# Substitutions in a minibinder against a phage gp6-like connector protein

A tyrosine near the C terminus was the landmark of this site, lying against two binder helices amid a largely nonpolar surface. It belonged to the target, a phage gp6-like head-tail connector protein from Paracoccaceae.

Target sequence: MISLDEAKLHLRITEDDLNAEIVQMIAAATDHLASIGITSSCDPVPPAVKRAALLLVDHFFQWSGRMGDDTAPPFPPVINRLIAPYREIAL

Starting minibinder, 94 residues: SNSSKISEKDIYLFFAVFAVLMDSVMNGDSPEEIKKKADKIIDQIKNKKLKKALKKTRKDVLKEYASDMSKEYILQLISGLFWIGLEKIAKANN

Modelled complex:
């Protein structure tokens, strides 16, 4: 789990105006990780899980209000072309 | 198929690979340093298909990192590959 201060540092935000929104994004990141079987029941939270949560918060913050309620991140055409082959990989 | 489910340890290694990629890009590490750090983690992964996919991920990220792409675009690439990887792991494990 990441703290509000860690998320703000990662996002380079010093203002307090967005604290409630960032807390909501932390909760959403936590829920997403839980949905794939990664809960915060581990103590301490592994560093890699903390970094995964930061990546998710960064995504939610960057696209908040721009692209609607899509749960998948929208990608620029260049990025979409680069990631497309990965969509066909079966693990 | 004969692919075993992706273990919890392999999922944590998957996260660690992406943490290394993100941190190293932010820190301005050389492509060779990034490759060494990422491959050290990827080589620990037991699931062969996941390992192969992550080697491709590292290669593709480093190719874009070595070009004149902005840091923002590299992080978006890392984010996109992370999202797809999470979806594939979830599907593999039901």

All structures and binding effects here were model predictions, and experiments might show otherwise. The binder met the target mainly through its helices 1, 3 and 4, with the last two flanking the target's tyrosine, Tyr86. Each round altered the current lead, the best design up to that point, and was judged against it.

## Round 1: Lys56Leu and Met69Val

The binder's Lys56, in helix 3, lay against target Tyr86 and made a backbone hydrogen bond to it, while its loop residue Met69 grazed target Val78. The best estimate was that Lys56Leu with Met69Val left binding about unchanged. The variant could not be placed reliably, so contacts offered no explanation, and the current lead stayed.

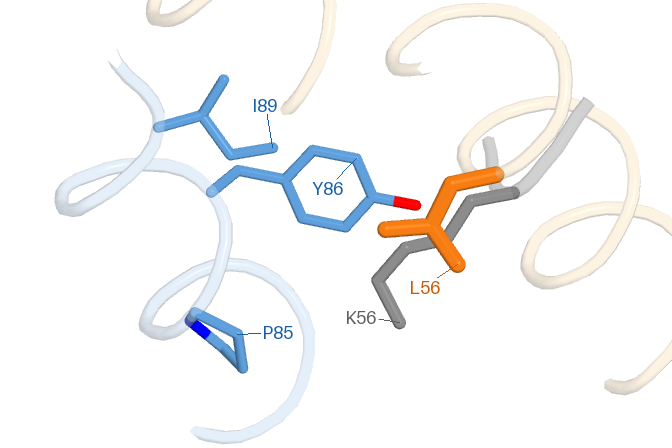
Lys56Leu near target Pro85, Tyr86 and Ile89, with the old side chain gray, the new one orange and target residues blue. The close-ups each come from a single predicted structure, whose polar contacts are dashed; some don't hold up in repeat predictions, and the text doesn't count them.

## Round 2: Lys56Met and Thr57Ile

Like Lys56, the binder's Thr57 made a backbone hydrogen bond to target Tyr86. Lys56Met with Thr57Ile was predicted to be nearly indistinguishable from the current lead, which was kept. The pose was again uncertain, although both rounds hinted that the charge at binder position 56 was dispensable.

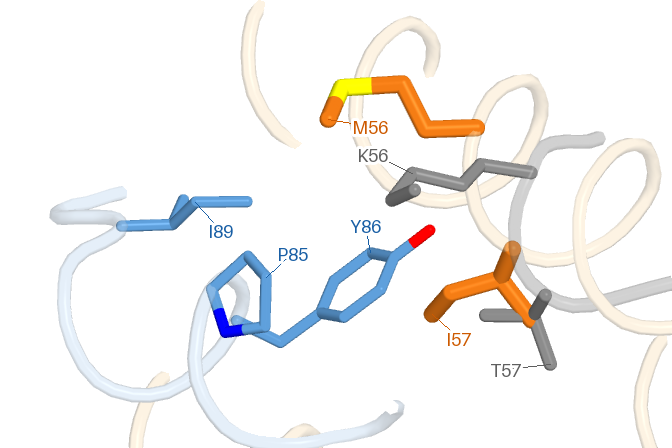
Lys56Met and Thr57Ile near target Pro85, Tyr86 and Ile89.

## Round 3: Glu64Gln and Leu77Phe

The binder's Glu64 (helix 3) and Leu77 (helix 4) both rested on target Leu82. With Glu64Gln and Leu77Phe, the modelled hold on the target was much the same, and neither was kept. Both new residues still touched Leu82, and the phenylalanine also reached target Ile83. Binder Met69 and Tyr73 gained packing while Asp60 lost its packing on target Tyr86, so the changes may have cancelled.

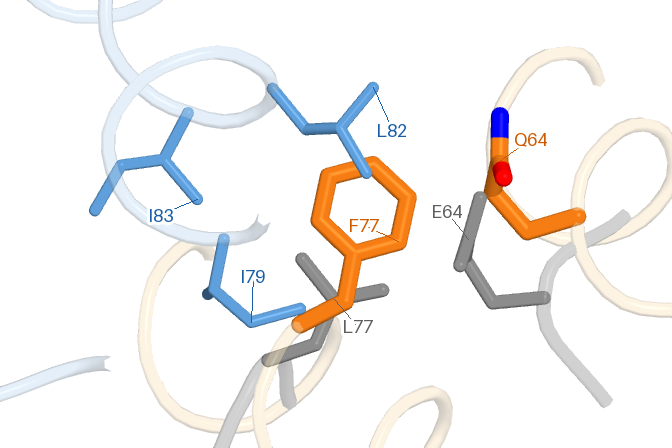
Leu77Phe and Glu64Gln beside target Ile79, Leu82 and Ile83.

## Round 4: Tyr73Asp and Ala90Lys

In binder helix 4, Tyr73 brushed target Pro76 and Ile79, and Ala90 brushed target Ile36. Tyr73Asp with Ala90Lys gave a better predicted interface, and this variant became the current lead. Asp73 only grazed Ile79, but Lys90 settled against target Ser35 and Ile36. Lysine's long hydrocarbon stem plausibly covered surface beyond alanine's reach, though neither substitution was tested alone.

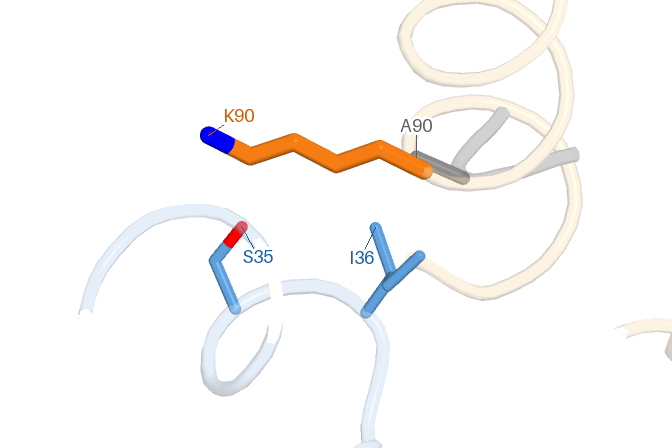
Ala90Lys beside target Ser35 and Ile36.

## Round 5: Trp83Met

The binder's Trp83, in helix 4, spread across target His32, Leu56, His59 and Phe60. The Trp83Met variant's affinity was estimated to be close to that of the current lead, and the tryptophan was retained. Methionine kept only Leu56 and His59, suggesting that a flexible nonpolar chain could supply the packing that mattered.

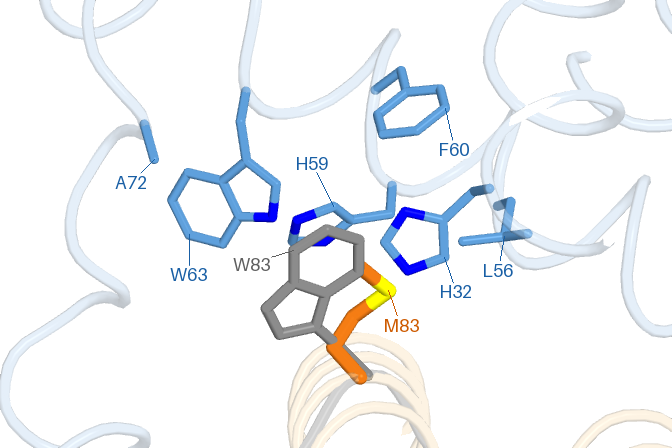
Trp83Met among target His32, Leu56, His59, Phe60 and Trp63.

## Round 6: Phe82Tyr and Lys88Met

In binder helix 4, Phe82 sat on target Ala52, Leu55 and Leu56. Binder Lys88 lay along target Arg87, Ile89 and Leu91, hydrogen bonding to the backbone of the first two. With Phe82Tyr and Lys88Met, the complex was expected to be less stable, and the pair was dropped. No dependable pose emerged. Methionine cannot make lysine's side-chain hydrogen bonds, but either substitution could have been responsible.

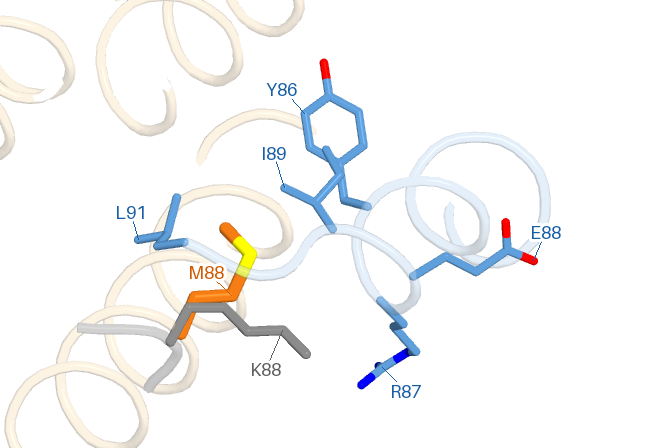
Lys88Met near target Arg87, Ile89 and Leu91.

## Round 7: Phe82Tyr

Phe82Tyr alone added a hydroxyl to the binder ring that sat on target Ala52, Leu55 and Leu56. The prediction was that it weakened binding, and it was discarded. The pose remained uncertain, but this nonpolar patch probably had little tolerance for added bulk or polarity. The tyrosine could therefore have accounted for the previous round's decline.

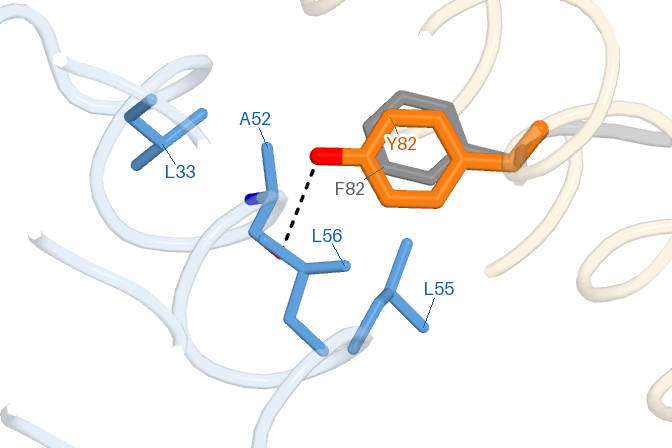
Phe82Tyr among target Leu33, Ala52, Leu55 and Leu56.

## Round 8: Gly80Gln

The binder's Gly80, in helix 4, made only glancing contact with target Phe75. Gly80Gln was predicted to bind more tightly than the current lead and replaced it. The glutamine hydrogen bonded to target His59, Gln62 and Trp63 and packed against target Phe75 and Ile83, while binder Ser79 gained a hydrogen bond to Gln62. The new side chain apparently filled a gap with an amide suited to its polar rim. Glutamine also generally favors a helix more than glycine does.

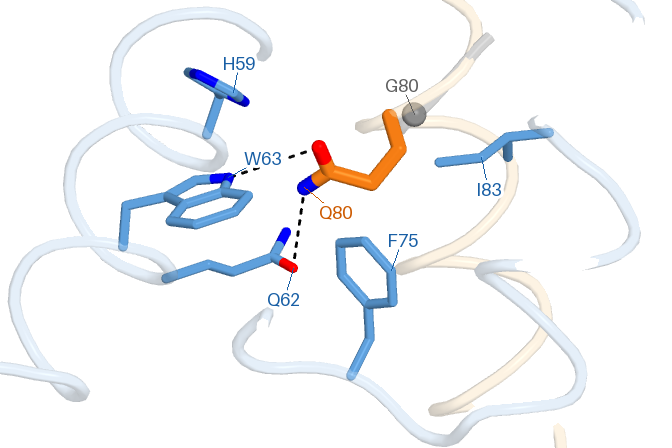
Gly80Gln among target His59, Gln62, Trp63, Phe75 and Ile83.

## Round 9: Ile6Leu

Ile6, in the binder's N-terminal loop, leaned on target Leu91. In the Ile6Leu variant, the computed hold on the target was weaker, so isoleucine stayed. Leucine still touched Leu91. Small gains elsewhere came with the loss of binder Tyr12's contact with target Ile38 and binder Ser79's bond to target Gln62. These scattered shifts did not clearly explain the result.

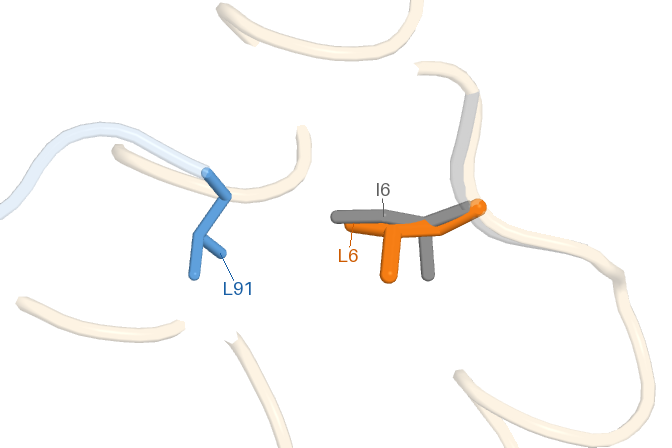
Ile6Leu beside target Leu91.

## Round 10: Ser79Gly and Lys88Tyr

The binder's Ser79 hydrogen bonded to target Gln62, and its Lys88 to the backbone of target Arg87 and Ile89. Ser79Gly with Lys88Tyr gave a poorer predicted interface and was set aside. Glycine made no lasting contact, and tyrosine lay on target Ile89, Ala90 and Leu91 without the lysine's bonds. Lost hydrogen bonding at either position may have outweighed the ring's packing.

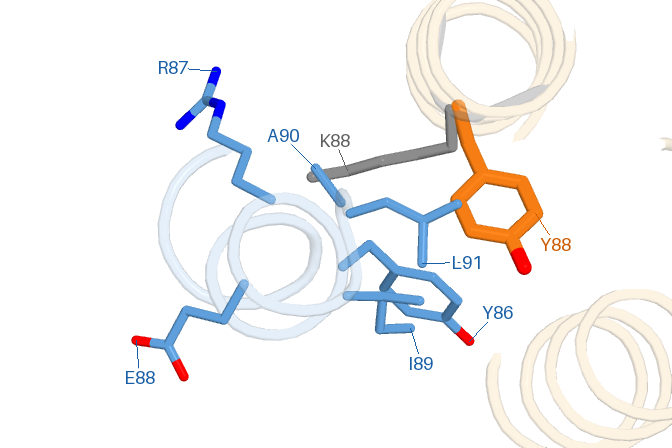
Lys88Tyr beside target Arg87, Ile89, Ala90 and Leu91.

## Round 11: Met69Val and Ala92Trp

Binder Met69 now rested on target Val78, and binder Ala92, late in helix 4, on target Leu91. With Met69Val and Ala92Trp, estimated affinity fell far below that of the current lead, which stood. The pose was unreliable. Because Val69 had been tolerated in round 1, crowding by tryptophan was the likelier cause, although that earlier background differed.

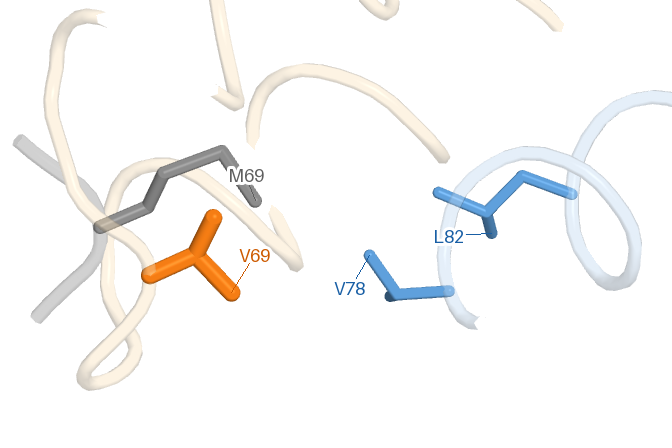
Met69Val near target Val78 and Leu82.

## Round 12: Gln80Tyr and Phe82Trp

Binder Gln80 bonded to target His59, Gln62 and Trp63, while binder Phe82 occupied the patch at target Ala52, Leu55 and Leu56. Given Gln80Tyr and Phe82Trp, the complex was expected to be much less stable, and neither was adopted. Tyr80 touched target Phe75 and Ile79 but lost the glutamine's hydrogen bonds, and binder Ser79 lost its bond too. Trp82 found no new partners. Lost polar contacts and excess bulk may both have contributed.

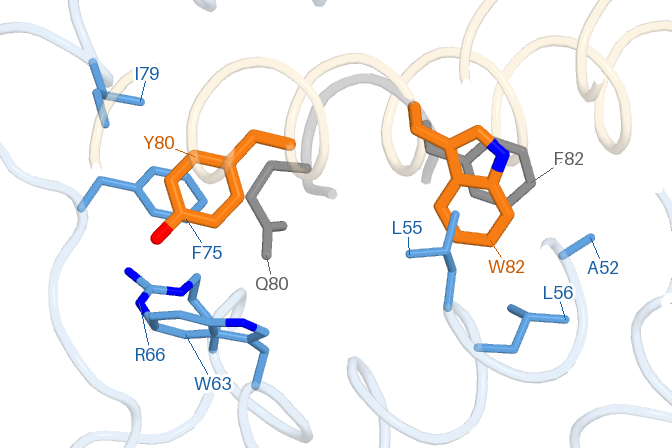
Gln80Tyr and Phe82Trp near target Ala52, Leu55, Leu56, Phe75 and Ile79.

## Round 13: Ser79Leu and Leu86Met

In binder helix 4, Ser79 bonded to target Gln62, and Leu86 nestled against target His32, Ile36 and Leu56. The prediction was that Ser79Leu with Leu86Met greatly strengthened binding, and the variant became the current lead. Leu79 packed on target Leu55, Asp58 and His59, while Met86 kept its predecessor's partners. Binder Gln76 took up a bond to target Gln62, and binder Gln80 retained only its bond to His59. Burying more surface under Leu79 was a plausible cause, but Met86 may have improved the fit too.

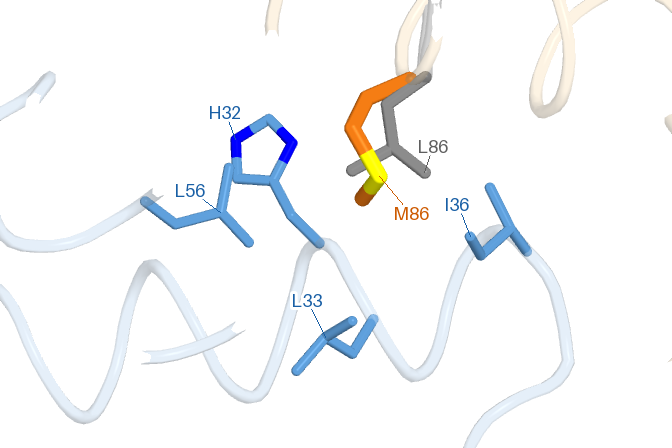
Leu86Met among target His32, Leu33, Ile36 and Leu56.

## Round 14: Ala16Asn and Trp83Met

Ala16, in binder helix 1, had no persistent target contact, whereas binder Trp83 still covered target His32, Leu56, His59 and Phe60. Ala16Asn with Trp83Met was predicted to bind about as tightly as the current lead and was not carried forward. Asn16 merely grazed target Ala48. Met83 again kept Leu56 and His59, supporting the inference from round 5.

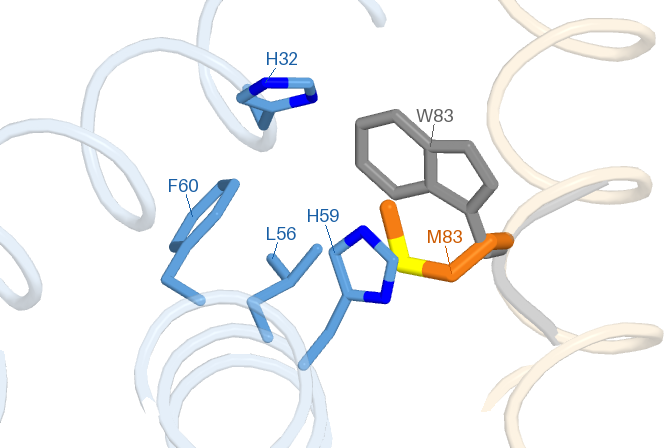
Trp83Met among target His32, Leu56, His59 and Phe60.

## Round 15: Tyr12Trp and Asp60Trp

Binder Tyr12, in helix 1, lay on target Ile38, Pro46 and Val49. Binder Asp60, in helix 3, touched and hydrogen bonded to target Tyr86. With Tyr12Trp and Asp60Trp, the modelled hold was far weaker, and both were abandoned. No trustworthy pose was available. Either large ring might have crowded its site, and Trp60 also removed a hydrogen bond acceptor.

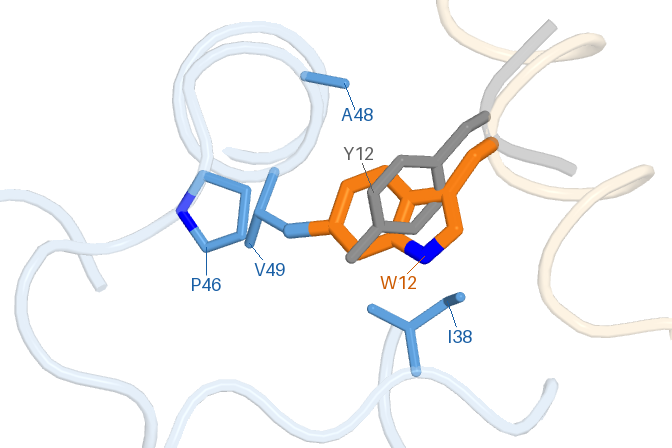
Tyr12Trp near target Ile38, Pro46, Ala48 and Val49.

## Round 16: Ile11Val and Leu79Ala

Binder Ile11, in helix 1, touched target Ile36 and Ile38, and binder Leu79 covered target Leu55, Asp58 and His59. Ile11Val with Leu79Ala gave a much poorer predicted interface, leaving the current lead in place. Val11 kept only Ile38 and Ala79 only Asp58. Both shorter side chains uncovered nonpolar surface, a likely cost that could not be divided between them.

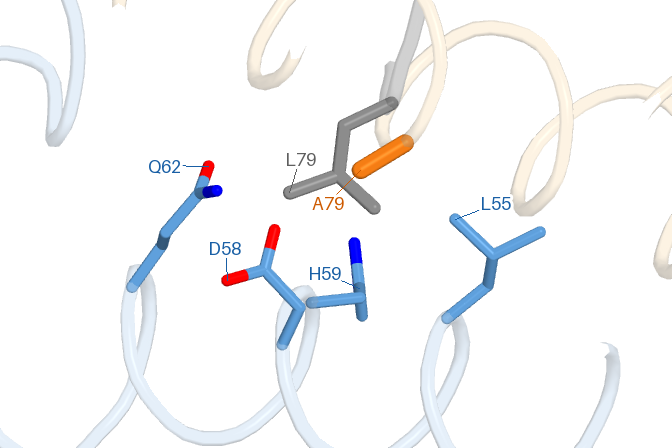
Leu79Ala beside target Leu55, Asp58, His59 and Gln62.

## Round 17: Asp73Trp and Leu77Val

Binder Asp73 skimmed target Pro76 and Ile79, and binder Leu77 rested on target Leu82. With Asp73Trp and Leu77Val, estimated affinity was far lower than that of the current lead, so neither was kept. Trp73 packed on target Pro76, Val78 and Ile79, and Val77 on Ile79 and Leu82, but binder Gln76 lost its bond to target Gln62. The contacts scarcely explained so large a fall, though valine's low helix propensity may have contributed.

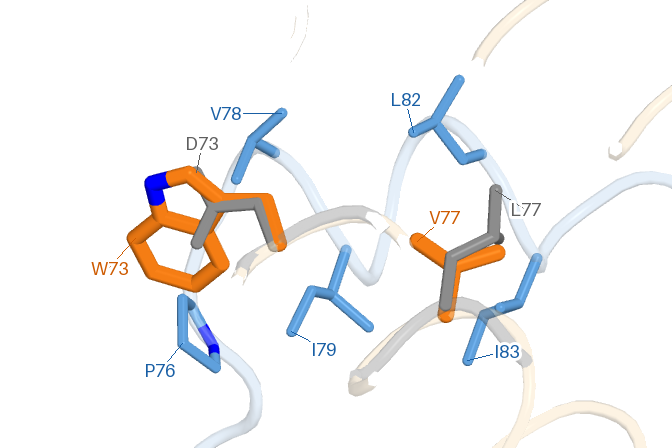
Leu77Val and Asp73Trp near target Pro76, Val78, Ile79, Leu82 and Ile83.

## What the target wants from a binder

The best design came from round 13 and carried Tyr73Asp, Ser79Leu, Gly80Gln, Leu86Met and Ala90Lys, all in helix 4. It was predicted to bind far better than the starting design, with a confidently modelled interface.

Final sequence: SNSSKISEKDIYLFFAVFAVLMDSVMNGDSPEEIKKKADKIIDQIKNKKLKKALKKTRKDVLKEYASDMSKEDILQLILQLFWIGMEKIKKANN

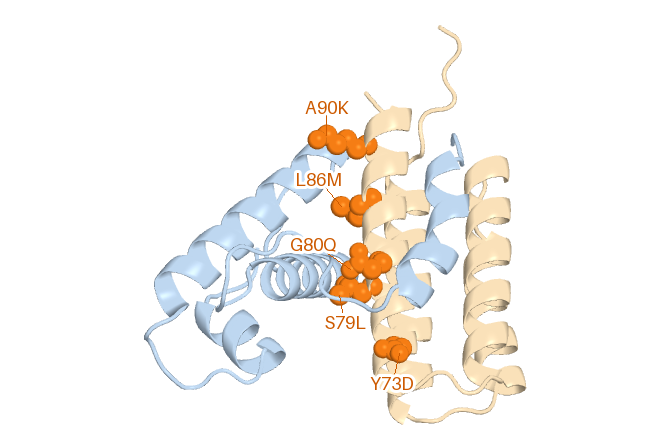
The final complex, with the target pale blue, the binder pale orange and side chains that differ from the start as orange spheres.

The predictions favored close nonpolar packing by binder helix 4 around target Leu55, Leu56 and His59. The preferred set was leucine at binder position 79, phenylalanine at 82, tryptophan or methionine at 83, and methionine at 86. Glutamine at 80, bonding to target His59, gave the only gain traced to a single substitution.

Around this core, the favored design kept binder Ile11, Tyr12 and Phe15 on the nonpolar surface near target Ile38, and a salt bridge from binder Asp23 to target Arg51, although Phe15 and Asp23 were never varied. Binder Asp60 bonded to target Tyr86, Lys88 to the target's C-terminal backbone, and Lys90 lay on target Ser35 and Ile36.

The predictions argued against tyrosine at binder position 82 and leucine at 6. With less certainty, because the substitutions came in pairs, they disfavored shrinking positions 11, 77 or 79, replacing Gln80 or Lys88, and placing tryptophan at 12, 60, 73, 82 or 92. Overall, they favored filling open space with a side chain of matching size and polarity over simply adding bulk.